The target was cysteine proteinase inhibitor 7 from Coffea, with this sequence: MTEVATNFQMADITANHQITEVANNYMKEFQSTEVDAILKQAGETKLIVPGGWTPVNPLDPHIQELGRFAVDEHNKTTKNKLVFVAVVAGLQKPLGFATLYWLLIAAKDSKGKLGLYKALVIEYLTGVKKLLYFGAVPFVIKNKD

The starting design was a 63-residue minibinder: LKELLRFLFKVAKMYVEQAKKAPGPEARFMEKTAEKLVKAILENAEDPEEKKEYEREYREVKQ

Structure prediction before any mutation:
Amino acid sequence: MTEVATNFQMADITANHQITEVANNYMKEFQSTEVDAILKQAGETKLIVPGGWTPVNPLDPHIQELGRFAVDEHNKTTKNKLVFVAVVAGLQKPLGFATLYWLLIAAKDSKGKLGLYKALVIEYLTGVKKLLYFGAVPFVIKNKD
Amino acid sequence: LKELLRFLFKVAKMYVEQAKKAPGPEARFMEKTAEKLVKAILENAEDPEEKKEYEREYREVKQ
């Protein structure tokens, strides 16, 4: 039986060339060793588990809620006042007791300027969430001229 | 900035297209999310002609 693949995830978002190019750049720079290094430096070595990251569907309301949570938590711990706009891409990694989410987030700074941010969120089976990492992502155009 | 806005706008169009396929409550959520993203894009669009083109394209995809 031929399986009808309904790719409503990153594949749908990356169907256009420009989206594919930016998503590919994000995924090329998104290595399990980068997240592992973040976790190690944060003292969370128990979260370093071998296994694949798989794309999330950013259209999922739960993924959008995770992105909003990440921005809200970041705002609590910094003097920046980011305004969450949307999660535009992401990866997940189930751990059994919890799931890691590596999210690409669009948000506005205090001047209303749009930017991209990346966040590492853990969600436990209980529904408890923690923000493990938040940082700005410079938008780099591969062909600057 | 222009390339970032173009990327985000394509994401917004994807939200609208998926909303057409979704049940009412999920569709409304996707539409609201797309609206927030487009509003932020328009506020950041410095070129008036590009802003008009975004507005036209958004209207068309929503039809």
């Amino acid at each position: 039986m031929t399986e009808v693949a309904t790719n409503f995830q990153m594949a749908d978002i990356t169907a256009n060339h420009q989206i594919t190019e930016v998503a590919n750049n994000y995924m090329k720079e998104f290595q399990s060793t980068e997240v592992d290094a973040i976790l190690k430096q944060a003292g969370e070595t128990k979260l370093i588990v071998p296994g694949g990251w798989t794309p999330v569907n950013p259209l999922d309301p739960h993924i959008q809620e995770l992105g909003r949570f990440a921005v809200d938590e970041h705002n609590k711990t910094t003097k920046n006042k980011l305004v969450f706009v949307a999660v535009v891409a992401g990866l997940q990694k189930p751990l059994g007791f919890a799931t890691l989410y590596w999210l690409l987030i669009a948000a506005k700074d205090s001047k209303g300027k749009l930017g991209l941010y990346k966040a590492l969120v853990i969600e436990y089976l209980t529904g408890v969430k923690k923000l493990l990492y938040f940082g700005a992502v410079p938008f780099v155009i591969k062909n600057k001229d | 900035l222009k390339e970032l806005l173009r990327f985000l706008f394509k994401v917004a169009k994807m939200y609208v297209e998926q909303a057409k396929k979704a049940p009412g409550p999920e569709a409304r959520f996707m539409e609201k999310t797309a609206e927030k993203l487009v509003k932020a894009i328009l506020e950041n669009a410095e070129d008036p002609e590009e802003k008009k083109e975004y507005e036209r394209e958004y209207r068309e995809v929503k039809q």

All structures and outcomes described here were computed, not measured in an assay.

The binder laid two helices across a hydrophobic surface formed by the target's strand residues V85, V88, A106, L114 and L116. From the first helix, binder L4, F7, L8 and V11 packed on this surface, while binder Y15 and Q18 reached target L59 in a neighboring loop. From the second, binder F29 rested on target P61 and Q64, and binder L37 and A40 covered target V85. Farther along, binder E43 formed a salt bridge with target K108, and binder N44 hydrogen-bonded to the backbone of target G112 and L114.

## Variant 1: L8V/Y15R/Q18N

When L8V/Y15R/Q18N was made in the binder, predicted binding went down sharply. Binder L8 had packed on target A106 and L114, whereas the shorter valine only grazed target L116. Arginine at position 15 kept tyrosine's contacts with target L59 and the V87 backbone but lost its hydrogen bond to target Q64. Binder N18 left target L59 and merely brushed target Q18 and I19. Although binder L37 gained target A86, the losses along the first helix probably counted for more. The starting design remained the running best.

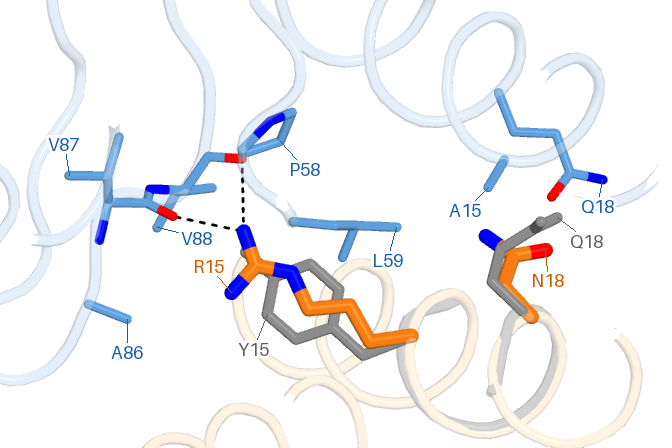
Binder changes Y15R and Q18N, with old side chains in gray and new ones in orange, are shown with target residues in blue, including Q18, L59 and V87. In every panel, a dashed line is a polar contact in that particular model; only those that persist from model to model count as bonds in the text.

## Variant 2: K21N

For K21N, the prediction was that binding held steady. Neither lysine nor asparagine at this first-helix position made a lasting contact with the target, so there was apparently little to gain or lose. The change was not kept.

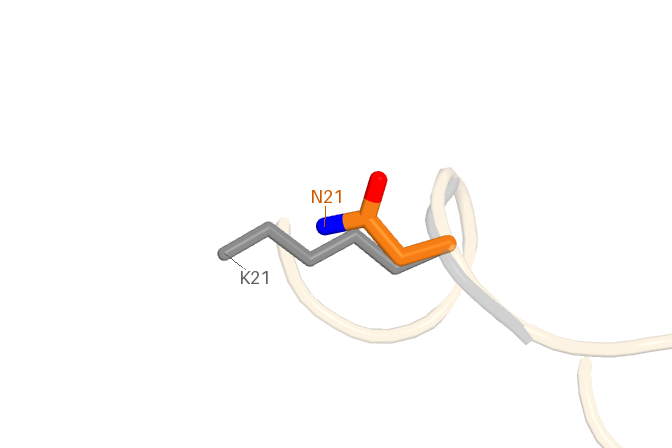
Binder change K21N is shown with no target residue near enough to draw.

## Variant 3: N44F

With N44F, the binder's predicted hold on the target loosened greatly. The asparagine had hydrogen-bonded to the backbone of target G112 and L114 while packing on target K113 and L114. With phenylalanine, the binder could not be placed reliably. A phenyl ring is larger than an amide and cannot replace its hydrogen bonds, which suggests that this site needs a compact polar group. The change was discarded.

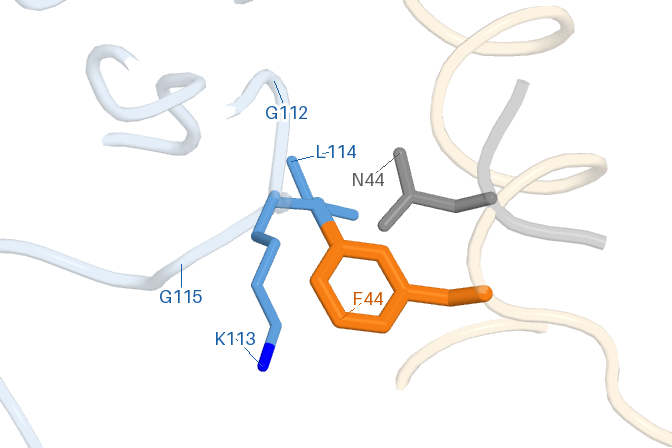
Binder change N44F is shown beside target G112, K113, L114 and G115.

## Variant 4: K10G/K36R

K10G/K36R yielded a binder expected to grip the target more firmly than the running best. Glycine at position 10 gave up lysine's packing on target Q18. In the second helix, binder K36 had only skimmed target F84 and V85, but arginine packed on V85 and hydrogen-bonded to its backbone, despite lying near the positive charge of target R68. That anchor may explain the gain, although neither change was tested alone. Both were carried forward.

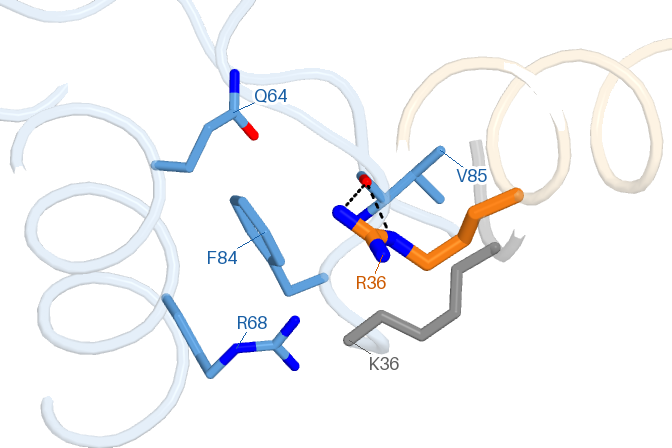
Binder change K36R is shown with target Q64, R68, F84 and V85.

## Variant 5: Y15A

Y15A was predicted to favor complex formation. Alanine lost tyrosine's hydrogen bond to the backbone of target V87 but still packed on target L59, and the binder shifted. Binder L4 now reached target L114, binder Q18 hydrogen-bonded to target N57, and binder E26 packed on target P61. The bulky ring had probably prevented this seating: a side chain can make good contacts of its own while costing others elsewhere. The change joined the running best.

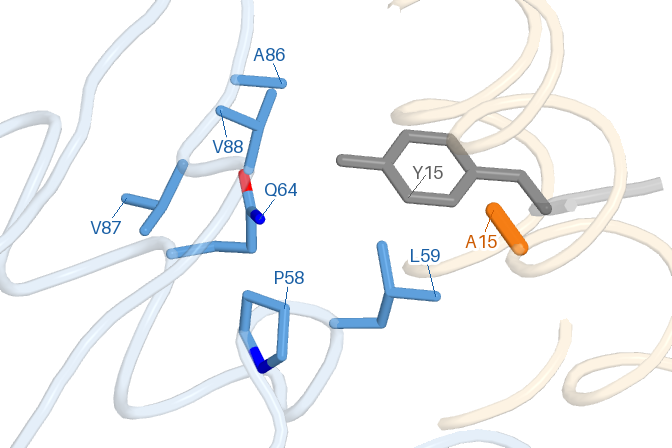
Binder change Y15A is shown with target L59, Q64, V87 and V88.

## Variant 6: E17R

As modelled, E17R probably left recognition of the target intact. It reversed a charge on the first helix, but neither side chain engaged the target consistently, which fits the neutral result. The running best kept its glutamate.

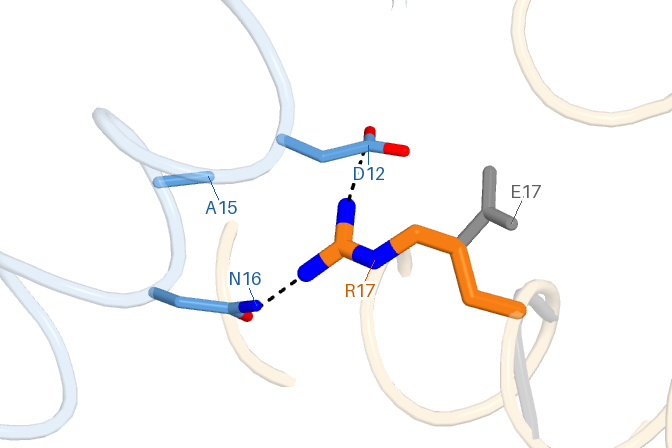
Binder change E17R is shown near target D12, A15 and N16.

## Variant 7: A15Y/F29K/A40L

When A15Y/F29K/A40L was introduced, computed binding fell steeply. Binder A15 had packed on target L59, binder F29 on target P61 and Q64, and binder A40 on target V85 and L114. The variant had no dependable arrangement on the target, so its contacts could not be read. Crowding at the two alanine sites and the exchange of a ring for a charge were all plausible causes. None of the changes was kept.

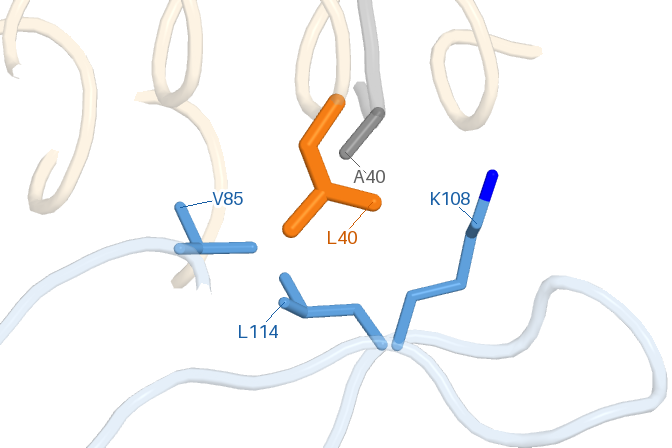
Binder change A40L is shown with target V85, K108 and L114.

## Variant 8: E26W/R36L/N44Y

For E26W/R36L/N44Y, the prediction was that binding deteriorated severely. No well-defined complex emerged. Binder E26 had rested on target P61, while binder R36 and N44 had hydrogen-bonded to the target backbone at V85, G112 and L114. A leucine side chain cannot make such bonds, and tyrosine at position 44 resembled the phenylalanine that had been damaging alone. Loss of these second-helix anchors was a likely cause, and the variant was set aside.

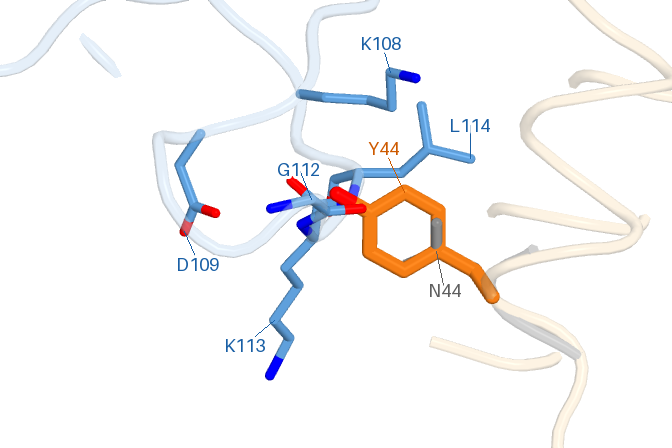
Binder change N44Y is shown with target K108, G112, K113 and L114.

## Variant 9: A22D/E26M

With A22D/E26M, the modelled hold on the target loosened. Position 22, in the binder's loop, made no stable contact before or after, and methionine at 26 packed on target P61 as glutamate had. The loss appeared at binder Q18, which gave up both its hydrogen bond to target N57 and its packing on target L59. Changes around the loop may therefore have disturbed the end of the first helix. Neither was retained.

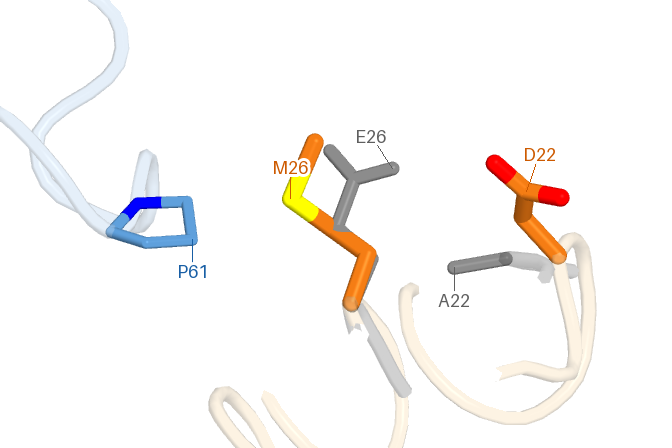
Binder changes E26M and A22D are shown with target P61.

## Variant 10: F7E/Q18F/A22Y

F7E/Q18F/A22Y yielded a binder predicted to grip far less firmly than the running best. Binder F7 had sat among target V22, V88 and F139. Glutamate instead packed on target E21 and V22 and bonded to their backbone, bringing its negative charge close to that of E21. Binder F18 left target N57 and L59 for target D12, which binder Y22 scarcely reached. Putting a charge in place of a ring within a hydrophobic cluster was probably costly, though its share was not isolated. The variant was dropped.

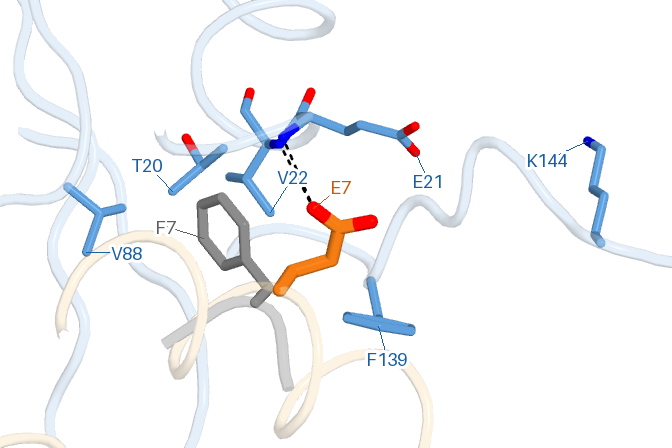
Binder change F7E is shown with target E21, V22, V88 and F139.

## Variant 11: L8W/E26D/R36F

L8W/E26D/R36F was predicted to disfavor complex formation strongly. Binder L8 had fitted against target A106 and L114, binder E26 had touched target P61, and binder R36 had bonded to the backbone of target V85. The variant's position on the target was uncertain. Tryptophan may have been too large for the leucine site, and phenylalanine could not supply arginine's hydrogen bond. The running best stood.

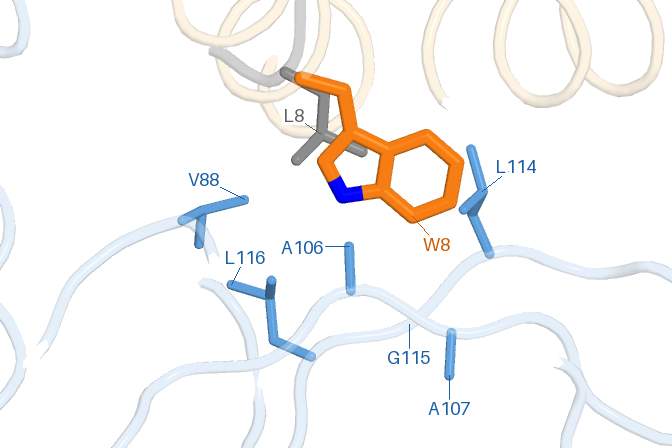
Binder change L8W is shown with target V88, A106, L114 and L116.

## Variant 12: A22G/E26Q

As modelled, A22G/E26Q probably impaired recognition of the target. Glycine in the loop, like alanine, stayed clear of the target, and glutamine preserved the packing on target P61. Farther away, binder E3 lost target I141 and binder F7 lost target F139. A more flexible loop might have altered how the first helix lay, but the local contacts did not explain the result. The pair was not kept.

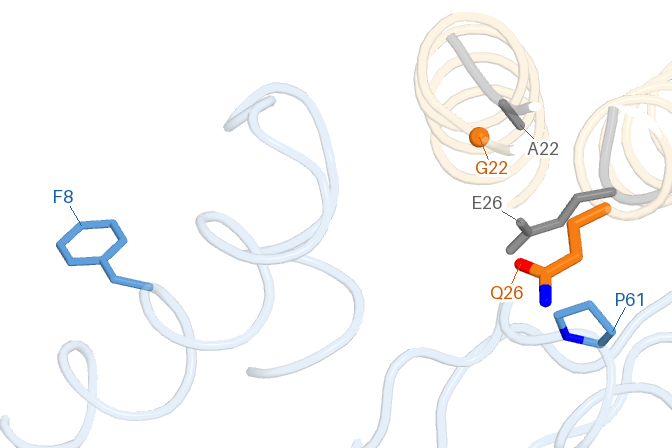
Binder changes E26Q and A22G are shown with target F8 and P61.

## Variant 13: A15Y/F29M/R36K

When A15Y/F29M/R36K was made, predicted binding dropped a long way. Tyrosine kept target L59 and regained its bond to the target V87 backbone, methionine held target P61 but lost Q64, and lysine retained the bond to the target V85 backbone. The binder shifted, separating its F7 from target V88, its Q18 from target N57 and its E26 from target P61. The last two contacts had arrived with Y15A, supporting the inference that bulk at position 15 hindered seating. The variant was rejected.

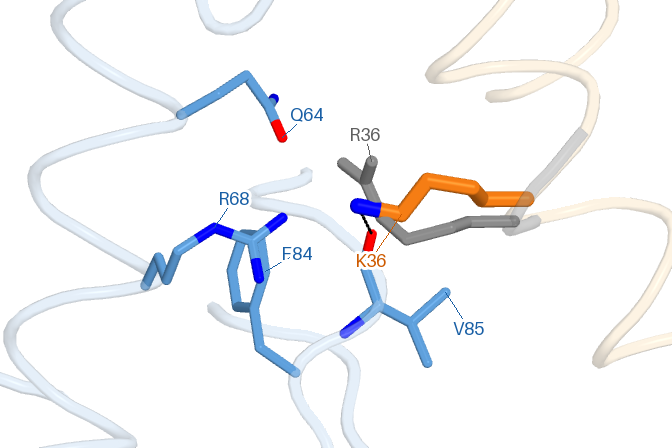
Binder change R36K is shown with target Q64, R68, F84 and V85.

## Variant 14: L8W/Q18F/E26V

For L8W/Q18F/E26V, the computed result was that binding deteriorated greatly. The original residues had engaged target A106 and L114, N57 and L59, and P61, respectively, and no trustworthy placement was found for their replacements. L8W and Q18F had each appeared in an earlier large loss, consistent with crowding at position 8 and a missing hydrogen bond at 18, but neither was examined singly. All three changes were discarded.

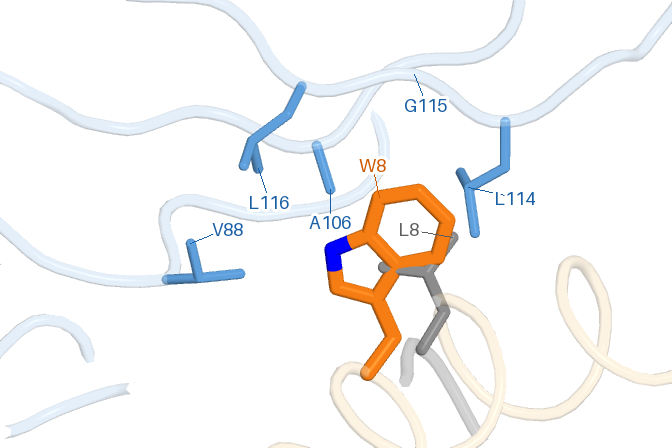
Binder change L8W is shown beside target A106, L114, G115 and L116.

## Variant 15: R6F/L37A

With R6F/L37A, the binder's expected hold on the target weakened. Binder R6 had made no regular contact, whereas phenylalanine packed on target A15 and I19. Binder L37 had covered target V85 and A86, whereas alanine hardly reached V85. Elsewhere, binder L4 gained target G115, binder F29 gained target E65, and binder F7 traded target F139 for L104. The added contacts apparently did not make up for thinner packing on the target's strand, and the pair was dropped.

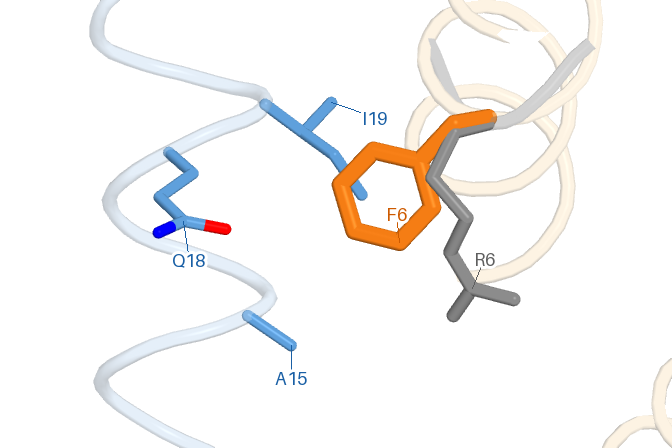
Binder change R6F is shown with target A15, Q18 and I19.

## Variant 16: K2R

K2R yielded a binder predicted to grip about as firmly as the running best. The change conserved a positive charge at the start of the first helix, where neither residue made a persistent target contact. It was not adopted.

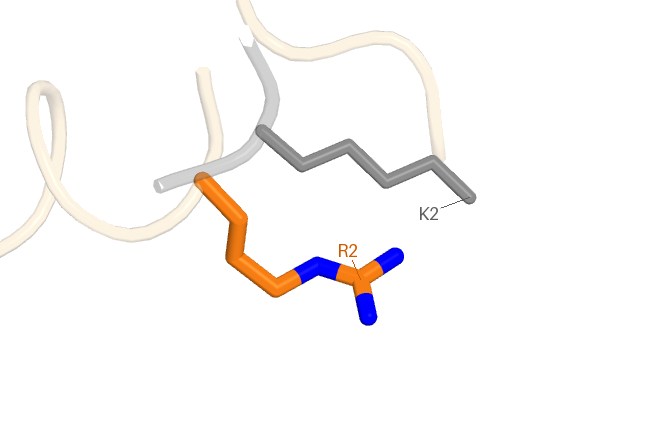
Binder change K2R is shown without target residues, as none lay close enough.

## Variant 17: E3W/Q18Y

E3W/Q18Y was predicted to disfavor complex formation. Binder E3 had packed on target F139 and I141. Tryptophan kept only F139, and binder F7 lost its own contact with that residue. Tyrosine at position 18 still packed on target L59 but lacked glutamine's hydrogen bond to target N57. Both larger rings thus lost an interaction, and either could have caused the decline. Neither was kept.

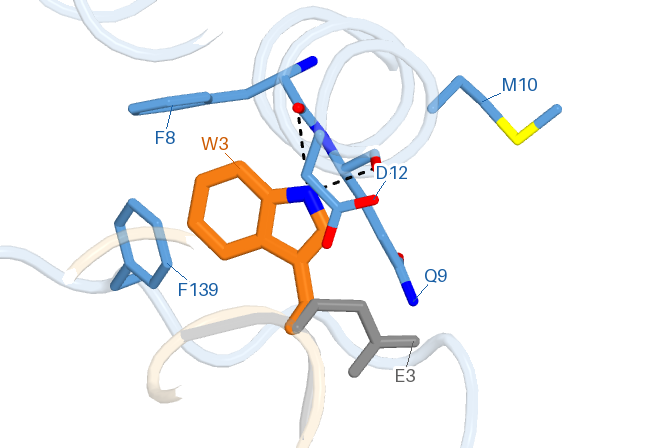
Binder change E3W is shown with target F8, M10, D12 and F139.

## Variant 18: L1N/F7Y/E17R

As modelled, L1N/F7Y/E17R probably enhanced recognition of the target. Tyrosine at position 7 preserved phenylalanine's packing on target V22, V88 and F139, added target I19, and hydrogen-bonded to the backbone of target V88. Binder position 1 remained out of contact, and binder R17, neutral when tried alone, only brushed target A15. The contacts pointed toward the new hydroxyl, although no variant isolated it. All three changes were carried forward.

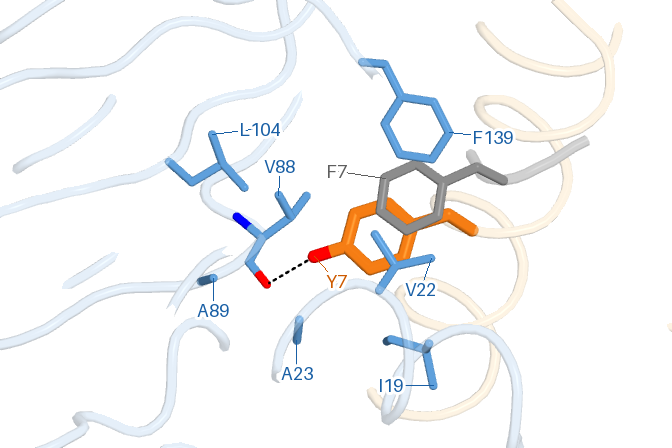
Binder change F7Y is shown with target I19, V22, V88 and F139.

## Variant 19: M14I

When M14I was made, predicted binding stayed about level. Methionine in the first helix had packed on target L59, and isoleucine kept that contact while adding target I19. Either hydrophobic side chain seemed adequate, and methionine was retained.

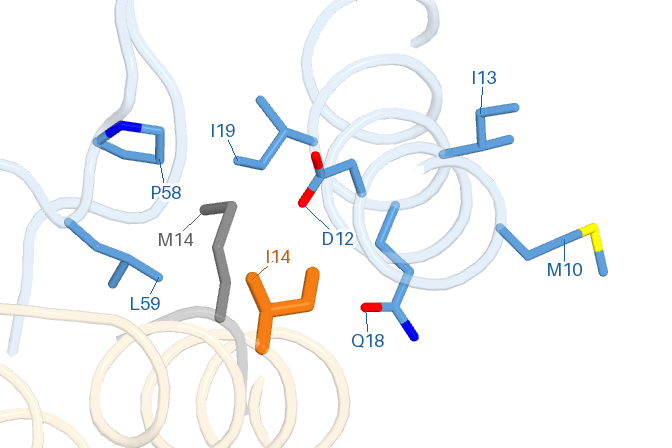
Binder change M14I is shown with target Q18, I19, P58 and L59.

## The resulting design

The best design overall was variant 18, which carried L1N/F7Y/K10G/Y15A/E17R/K36R relative to the start. It was predicted to bind far better than the starting design, with a confidently modelled interface.

Its sequence was: NKELLRYLFGVAKMAVRQAKKAPGPEARFMEKTAERLVKAILENAEDPEEKKEYEREYREVKQ

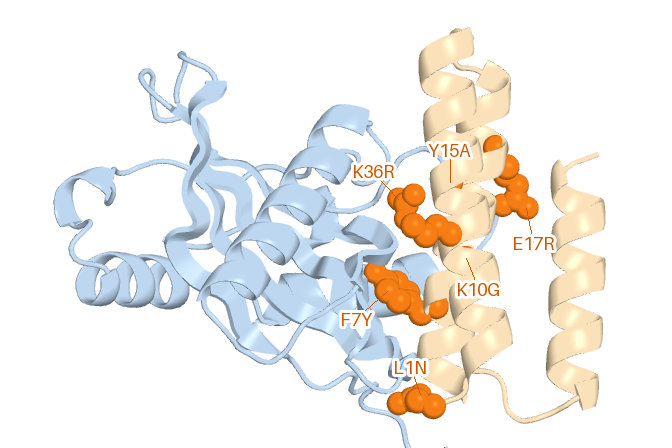
The final complex is shown with the target in pale blue, the binder in pale orange and the side chains that differ from the start as orange spheres.

The predictions favored a binder that covers the target's hydrophobic strands and hydrogen-bonds to the backbone around them. On the binder's first helix, this meant an aromatic residue at 7, preferably a tyrosine able to bond to target V88, and medium-sized hydrophobic residues at 4, 8 and 11. Facing target L59, they favored methionine or isoleucine at 14, a small alanine at 15, and a glutamine at 18 that also reaches target N57.

On the second helix, the favored design placed glutamate at 26 and phenylalanine at 29 against target P61, with leucine at 37 and alanine at 40 over target V85. Its polar anchors were arginine at 36 for the target V85 backbone, glutamate at 43 for target K108, and asparagine at 44 for the backbone of target G112 and L114.

Single changes argued most directly against aromatic rings at binder positions 15 and 44. With less certainty, because the changes came in groups, the predictions also disfavored a negative charge at 7, valine or tryptophan at 8, rings at 18, hydrophobic residues at 36, a shortened side chain at 37, and paired changes at 22 and 26.